Researcher: An aspartate sits in a loop of our target, a MarR-family DNA-binding transcriptional regulator from Actinomycetes, right beside a hydrophobic stretch of helix. Our binder against that site is a nanobody.

Target: MPDGYGLAETEKAMSAHIAKLALDLPAAAALSSLYRAANAVRNHLTNAVLREHDLSWTGFVVLWCVWIFDGLETRHAATVAAISKGTLTGVAKTLEGRGLLRREVDAADRRLVHLVLTDEGLALMEDLYPRFNAAEAEVVARISGGKLTTITNGLRTMVQTVEDKSWETPQAD

Starting nanobody: QVQLQESGGGLVQAGGSLRLSCAASGSRFILPRMGWYRQAPGKQREFVAISSDVRTKYAGSVKGRFTISRDNAKNTVYLQMNSLEPEDTAVYYCNVFDAFWGYWGQGTQVTVSA

A model of the two together, with the target as the first chain:
């Protein structure tokens, strides 16, 4: 951004260029702010917390999902972590090679594979997550509890809206 | 969003049985973790049983008497309660966890008379 321009000044300049279009500017501001905040917070938490454990964001998310569900089928893990099956396979292989999780074939259905934490993976998450959560608390510390609840509810509503439309739209094959 | 409908509670004599049901509906097909909690008057809500992809867990006080099961096609979890004791009297709550959000039913009353 040029030195003479802040966020508010940039938004004003954009509005002047596109004022003749019939746009929903509050929606655009909300979602662009969401994208900016998500990127900034993810990068900060990765660098401040995850990097000392040699974890990528995606690696942490997979460990976290397996940890909080006390094990998951690989198909569910990909869905919960919101990543492709191919990405999950690669991340799980890397984490297994580090001794943090293992893949187990289901005893009743050999086509099903479970992800579970090893003792080392469990110990890592029990040490890491309180520090990760403390860093999360710092990120939101200047937001009042009432505003934080409002933000949370708005984000949940956005997710629910998108997921409801996915049910109404035929899936591309 | 996930909505939970519990049923099967009621009044039963000690030694009797009840089967609770909780049907989950919403925009999701499969929920990896479903379970039951209970709360007696004046006490904190306590864990009863949980069913996940990998395992089933029970509170020590109900182990061997209660059995959790699920029907994934119906997104429904069940709690078969046998050998009921007066100490099992409580409101029983269904709980579903979808990674970031927990959902609770309204609860169903179970009363075990001597």
């Amino acid at each position: 951004m040029p030195d003479g321009y802040g966020l508010a000044e940039t938004e004003k300049a954009m509005s002047a260029h596109i004022a003749k279009l019939a746009l929903d500017l509050p929606a655009a501001a909300a979602l662009s702010s969401l994208y900016r905040a998500a990127n900034a917070v993810r990068n900060h938490l990765t660098n401040a917390v995850l990097r000392e454990h040699d974890l990528s964001w995606t690696g942490f998310v997979v460990l976290w999902c397996v940890w909080i569900f006390d094990g998951l089928e690989t198909r569910h893990a990909a869905t919960v972590a919101a990543i492709s099956k191919g990405t999950l396979t690669g991340v799980a292989k890397t984490l297994e090679g580090r001794g943090l999780l293992r893949r187990e074939v289901d005893a009743a259905d050999r086509r099903l594979v479970h992800l579970v934490l090893t003792d080392e993976g469990l110990a890592l998450m029990e040490d890491l997550y309180p520090r990760f959560n403390a860093a999360e608390a710092e990120v939101v510390a200047r937001i009042s509890g009432g505003k934080l609840t409002t933000i949370t509810n708005g984000l949940r509503t956005m997710v629910q809206t998108v997921e409801d439309k996915s049910w109404e739209t035929p899936q591309a094959d | 969003q996930v909505q939970l409908q519990e049923s099967g509670g009621g009044l039963v004599q000690a030694g009797g049985s009840l089967r609770l049901s909780c049907a989950a509906s919403g925009s999701r097909f499969i929920l990896p973790r479903m379970g039951w909690y209970r709360q007696a008057p004046g006490k904190q809500r306590e864990f009863v049983a949980i069913s996940s992809d990998v395992r089933t867990k029970y509170a020590g006080s109900v182990k061997g008497r209660f059995t959790i099961s699920r029907d994934n096609a119906k997104n429904t979890v069940y709690l078969q309660m046998n050998s009921l004791e007066p100490e099992d009297t409580a409101v029983y709550y269904c709980n579903v966890f979808d990674a970031f959000w927990g959902y609770w039913g309204q609860g169903t009353q179970v009363t075990v008379s001597a």

How do they meet?

Modeller: Every structure and outcome here is computed, with nothing measured. Numbering is sequential along each chain, without an antibody scheme. That aspartate, target D70, forms salt bridges with binder R55 and K57. Next door, target F69 is surrounded by binder P32, R33, F97 and A99. Each round is compared with the reference, the best design so far.

Researcher: I'm tempted to drop R28D. Would I miss a better binder?

Modeller: No, predicted binding declines. R28 in CDR1 only grazes target E163 and W167, yet with aspartate the nanobody cannot be placed reliably. Repulsion from target E163 is a plausible cause.

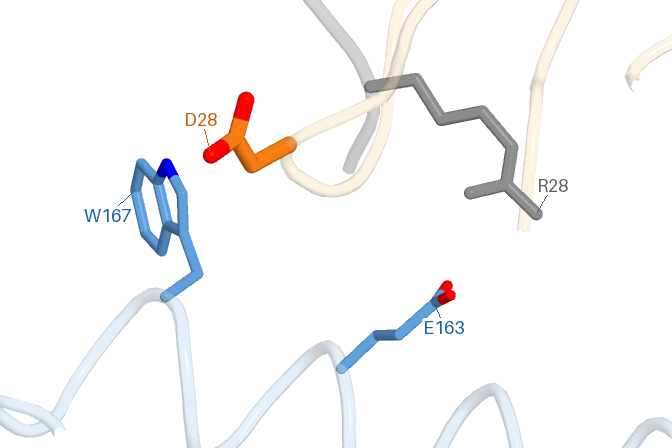
R28D near target E163 and W167, with the old side chain gray, the new one orange and target residues blue. In every panel, a dashed line is a polar contact in that particular model; a bond that most other predictions lack is treated as absent in the text.

Researcher: Is binding lost with F29P?

Modeller: No, it is predicted to hold about level. Neither side chain at this CDR1 position keeps a steady contact with the target, which may explain the tolerance. The reference stays.

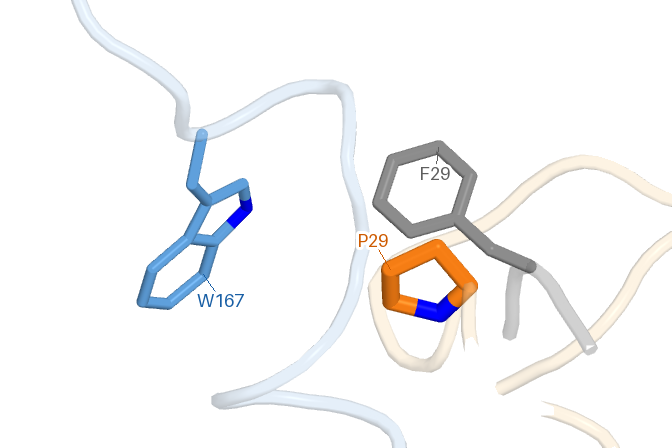
F29P with target W167.

Researcher: Any penalty from P32F+D53S?

Modeller: Yes, a large predicted one. P32 in CDR1 rests against target F69 and L72. D53 in CDR2 lies against target L72, E73 and H76, hydrogen bonding to the E73 backbone and to H76. The variant has no dependable placement. Crowding by phenylalanine or lost polar contacts could each be responsible.

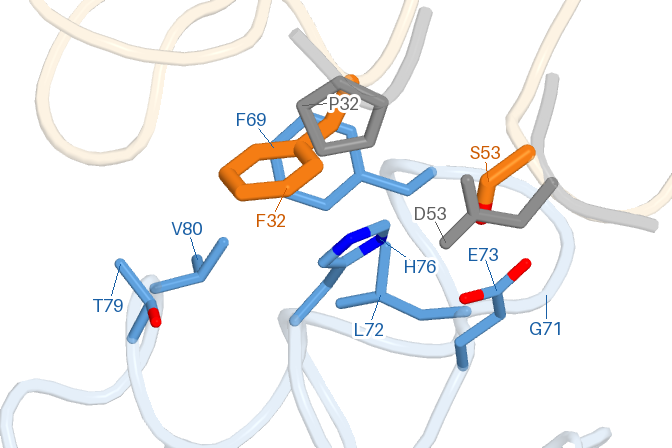
P32F+D53S with target F69, L72, E73 and H76.

Researcher: Does R55N+D98M enhance affinity over the reference?

Modeller: No, expected affinity is diminished. R55 in CDR2 pairs with target D70, while D98 in CDR3 just brushes target F69. Neutral asparagine cannot form that salt bridge, but the variant's position is uncertain, and neither swap can be singled out.

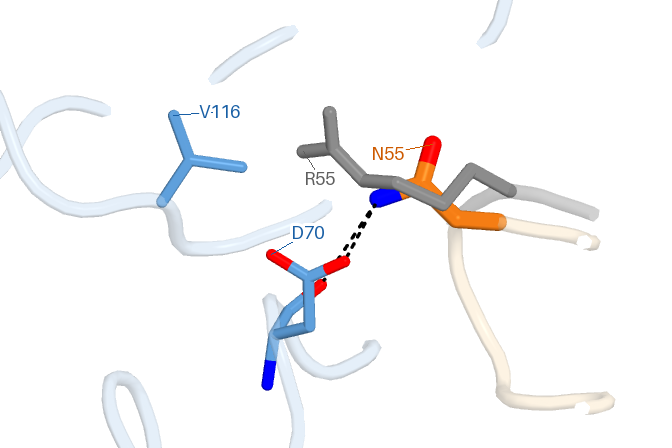
R55N with target D70 and V116.

Researcher: Does S52A+F100A weaken the interaction?

Modeller: No, its modelled strength is essentially unaffected, so the reference stands. Binder position 52 loses a faint touch on target F69. In CDR3, F100 leans on target W64, whereas alanine only skims target R156. Binder Q1 also loses its backbone hydrogen bond to target Q160. These contacts appear dispensable here.

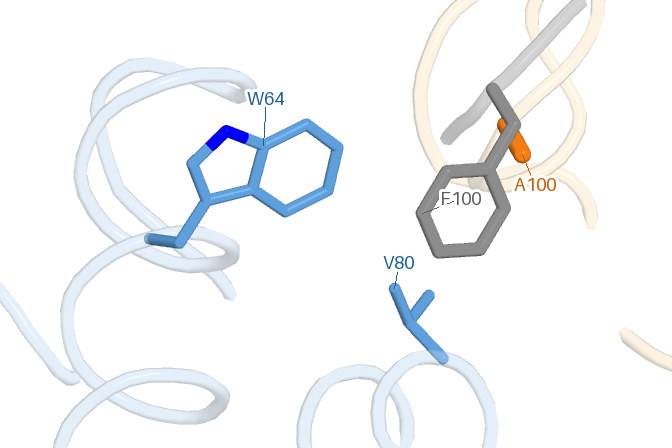
F100A with target W64 and V80.

Researcher: Should S27D+R33L count as a gain of binding?

Modeller: No, the prediction is neutral, and neither CDR1 swap is kept. S27 grazes target E163, while aspartate sits near the like charge of target D164. Leucine preserves R33's packing against target F69. Binder S52 gains a hydrogen bond to the target D70 backbone, but binder Q1 and F97 let go of target Q160 and I68, respectively. Gains and losses may cancel.

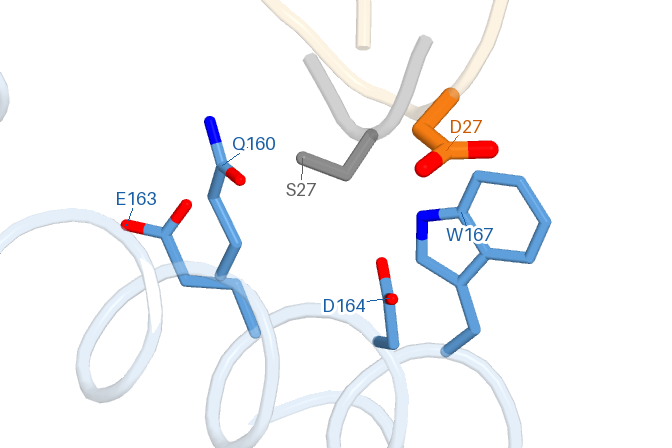
S27D with target Q160, E163, D164 and W167.

Researcher: Would dropping R28W+F29D mean missing a better binder?

Modeller: No, predicted binding falls sharply. R28 hardly reaches target E163 and W167, and F29 has no stable partner, yet the variant finds no convincing placement. Those sparse contacts don't explain so large a fall.

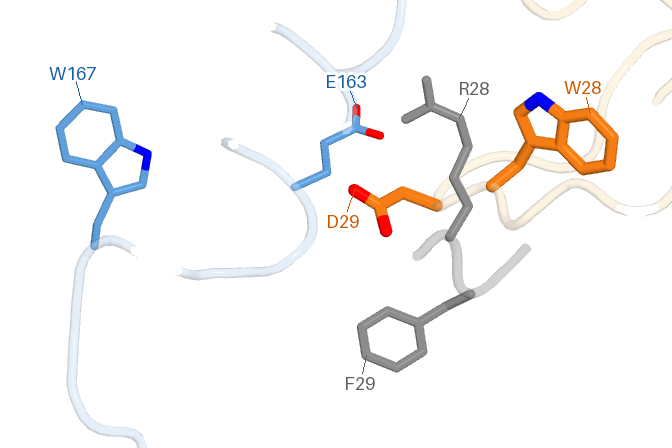
R28W+F29D with target E163 and W167.

Researcher: Do we lose binding with R55K?

Modeller: No, it's preserved in the prediction. Lysine keeps both the packing and the salt bridge with target D70, suggesting that either long, positive side chain serves. The reference retains arginine.

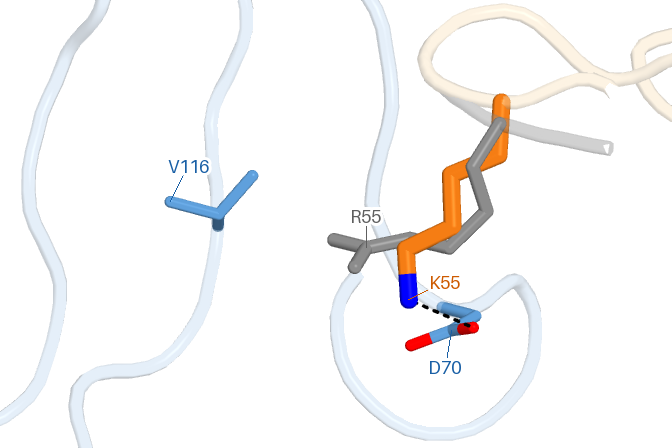
R55K with target D70 and V116.

Researcher: Does D53S+D98Y cost any binding?

Modeller: Yes, the predicted cost is large. Binder D53 packs against target L72, E73 and H76 and hydrogen bonds to the last two, while binder D98 only brushes target F69. With serine and tyrosine, the nanobody settles into no trustworthy position. Losing D53's contacts is a plausible cause, though the bulky tyrosine may contribute.

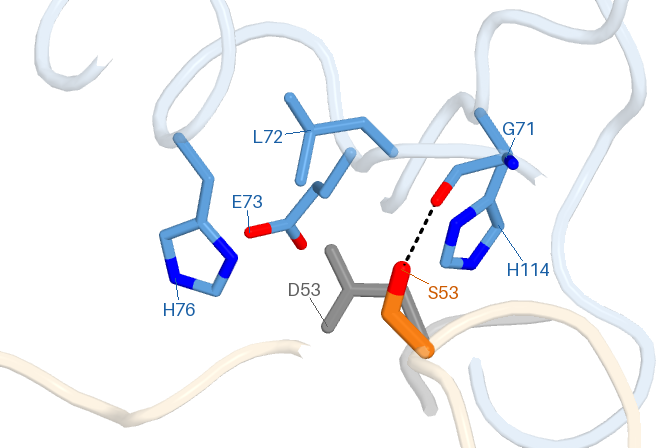
D53S with target G71, L72, E73, H76 and H114.

Researcher: Does R28I carry a binding penalty?

Modeller: None is predicted, and no bonus either, so R28 stays. Isoleucine gives up the light touches on target E163 and W167. That suggests R28D suffers from adding a negative charge more than from removing arginine.

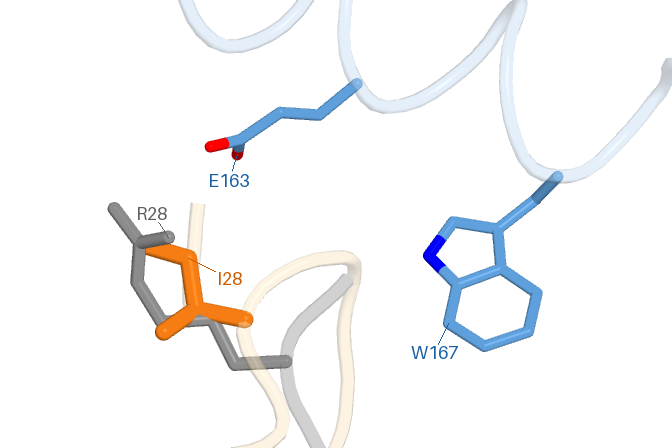
R28I with target E163 and W167.

Researcher: Does F97L show enhanced affinity?

Modeller: Yes, computed affinity is enhanced, and this becomes the reference. Leucine in CDR3 packs against target I68 and F69, as phenylalanine does. Around target D70, binder I50 and S52 gain packing and S52 gains a hydrogen bond to the backbone, while binder R55 loses its packing. The smaller hydrophobic side chain may let CDR2 settle more snugly against that loop.

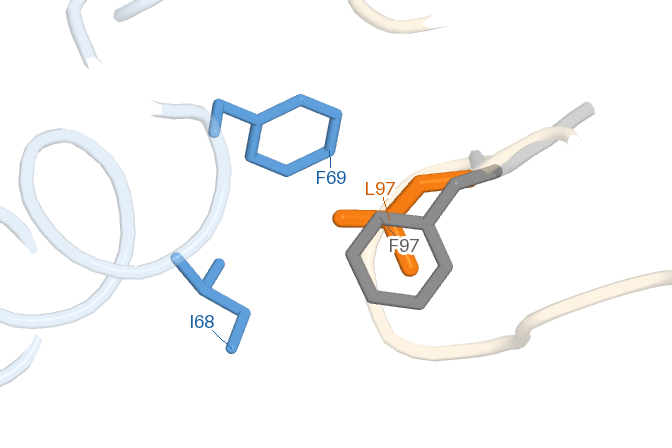
F97L with target I68 and F69.

Researcher: Does G26L weaken the interaction?

Modeller: Yes, the modelled interaction is much weaker. G26 in CDR1 scarcely meets target Q160, and with leucine there is no reliable bound arrangement. Contacts offer little explanation, though the loop may need a backbone shape that glycine allows.

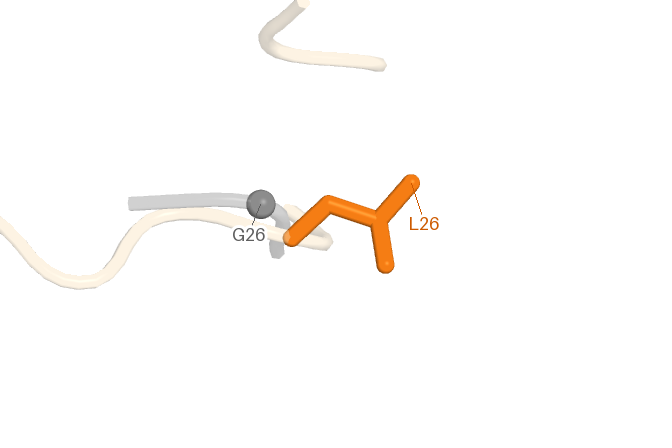
G26L, with no target residue close enough to draw.

Researcher: Is I50Q+K57R a gain-of-binding variant?

Modeller: Yes, it gains predicted binding, and both CDR2 swaps join F97L in the reference. I50 merely rests against target D70, whereas glutamine hydrogen bonds to it. Arginine keeps K57's packing and salt bridge with the same residue, and binder R55 regains its packing there. A polar donor plausibly suits a carboxylate better than a hydrocarbon does, but the credit belongs to the pair.

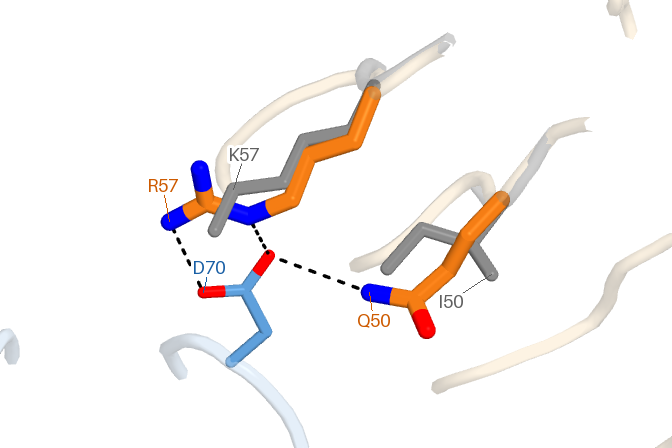
I50Q+K57R with target D70.

Researcher: If I set aside S52R+Y103W, do I miss an improvement?

Modeller: No, predicted binding is far worse. Arginine trades S52's packing and backbone hydrogen bond at target D70 for a salt bridge, and tryptophan in CDR3 reaches target R156, where tyrosine has no steady contact. But the nanobody shifts. Binder S27 picks up target Q160 and binder L31 meets target F69 and V80, while binder I30 leaves target H76 and binder P32 leaves target F69 and L72. The new contacts apparently cannot repay the displaced ones.

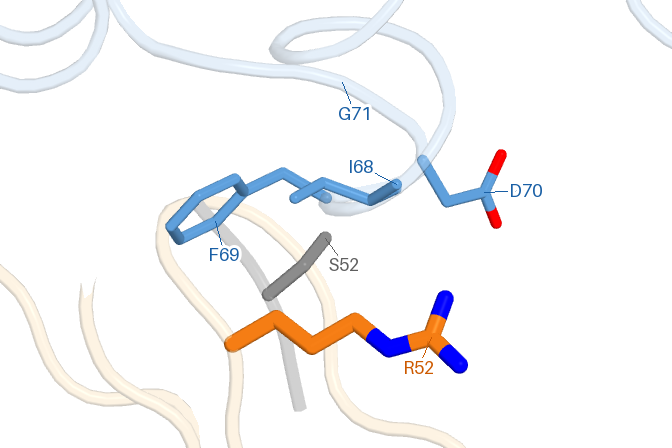
S52R with target I68, F69, D70 and G71.

Researcher: Is binding lost with R57K+L97F?

Modeller: Yes, computed binding drops steeply. These reversions leave only I50Q. Lysine keeps the salt bridge to target D70, but it and binder S52 stop packing there. Phenylalanine still meets target I68 and F69, and binder A99 gains contact with the latter. Q50 alone seems insufficient to sustain the improvement.

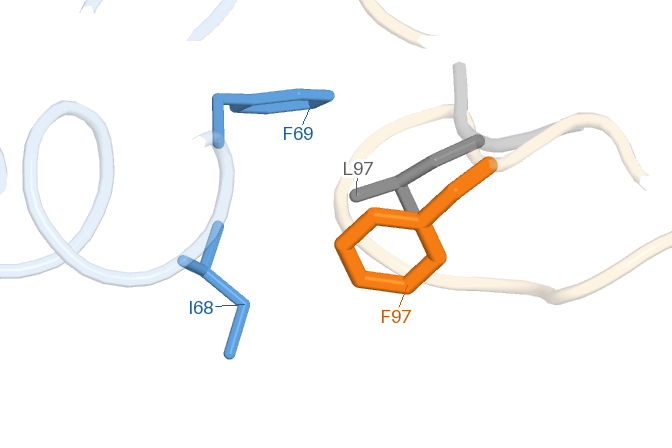
L97F with target I68 and F69.

Researcher: Any binding penalty from R33K+D53S?

Modeller: Yes, a heavy one is predicted. In this reference, R33 hydrogen bonds to the target I68 backbone and lies against target F69, and lysine does both. Serine keeps D53's bond to the target E73 backbone but loses its packing and its bond to target H76, which binder I30 also leaves. That points toward D53S without isolating it.

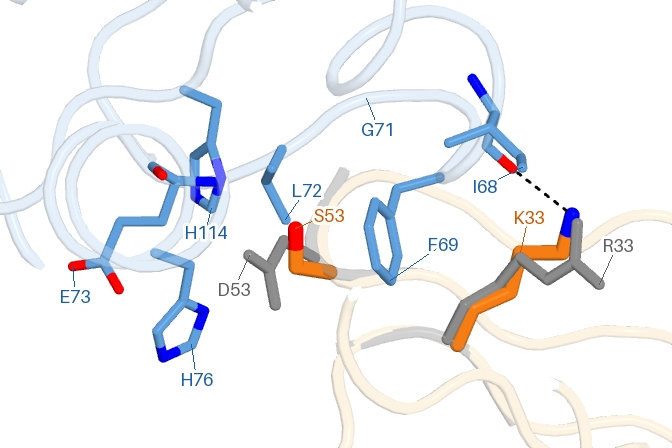
R33K+D53S with target I68, F69, E73 and H76.

Researcher: Does R33S improve affinity over the reference?

Modeller: No, expected affinity is greatly diminished. Serine still touches target F69 but loses the hydrogen bond to the target I68 backbone, and binder S52 stops packing against target D70. Since leucine is tolerated alongside S27D in the starting design, side-chain size may matter as well as the bond.

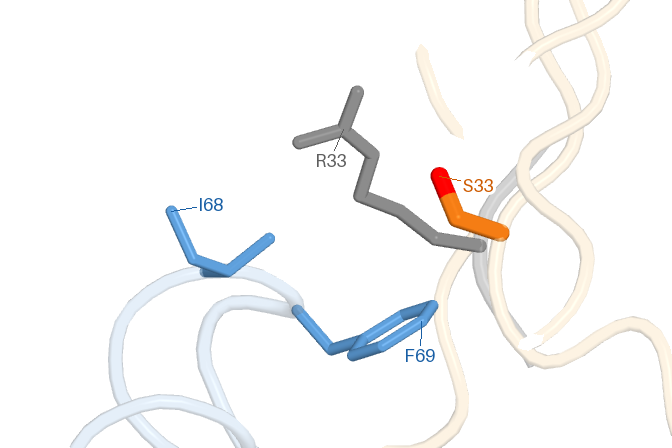
R33S with target I68 and F69.

Researcher: Does P32G+D53S loosen the interaction?

Modeller: Yes, severely in the prediction. P32 now nestles against target F69, L72 and H76, whereas glycine only grazes the first. Serine replaces D53's packing and hydrogen bonds with faint touches on target G71, L72, E73 and H114. Both smaller residues probably leave this patch underfilled.

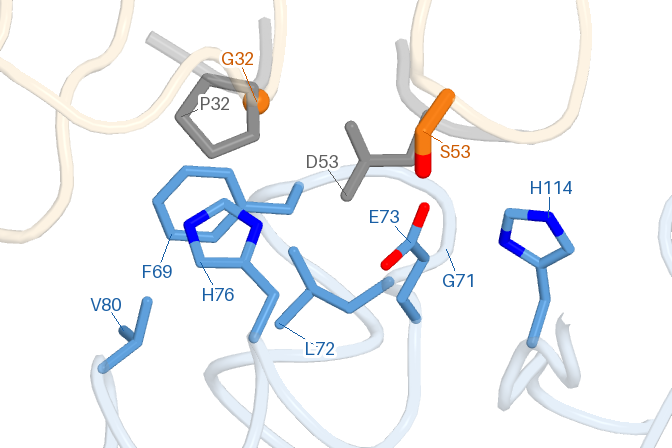
P32G+D53S with target F69, L72, E73 and H76.

Researcher: Which design comes out best?

Modeller: The one carrying I50Q+K57R+F97L. It is predicted to bind far better than the start, with moderate confidence in its interface.

Final nanobody: QVQLQESGGGLVQAGGSLRLSCAASGSRFILPRMGWYRQAPGKQREFVAQSSDVRTRYAGSVKGRFTISRDNAKNTVYLQMNSLEPEDTAVYYCNVLDAFWGYWGQGTQVTVSA

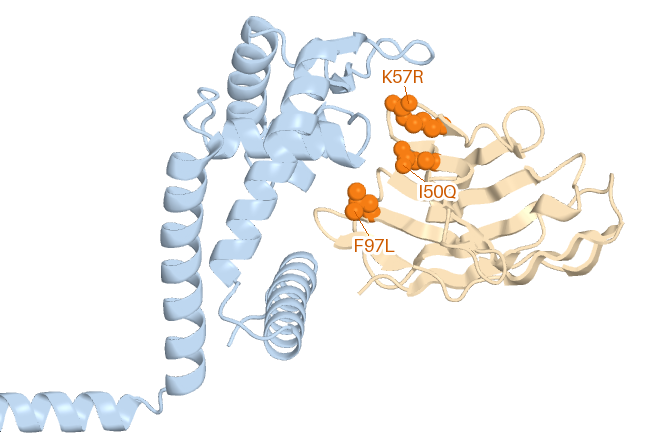
The final complex, with the target pale blue, the binder pale orange and side chains that differ from the start as orange spheres.

Researcher: What does this target want from a binder?

Modeller: The predictions favor surrounding target D70 with polar partners: glutamine at binder position 50, serine at 52, and positive side chains at 55 and 57. Target I68 and F69 suit leucine at binder 97 and a long side chain at 33 that can reach the backbone. The patch around target L72, E73 and H76 favors binder P32 and D53. Every pair containing D53S fares far worse, though that swap never appears alone.

They also favor keeping glycine at binder 26, avoiding aspartate at 28 and serine at 33, and avoiding bulky additions that buy new contacts by pulling CDR1 out of place.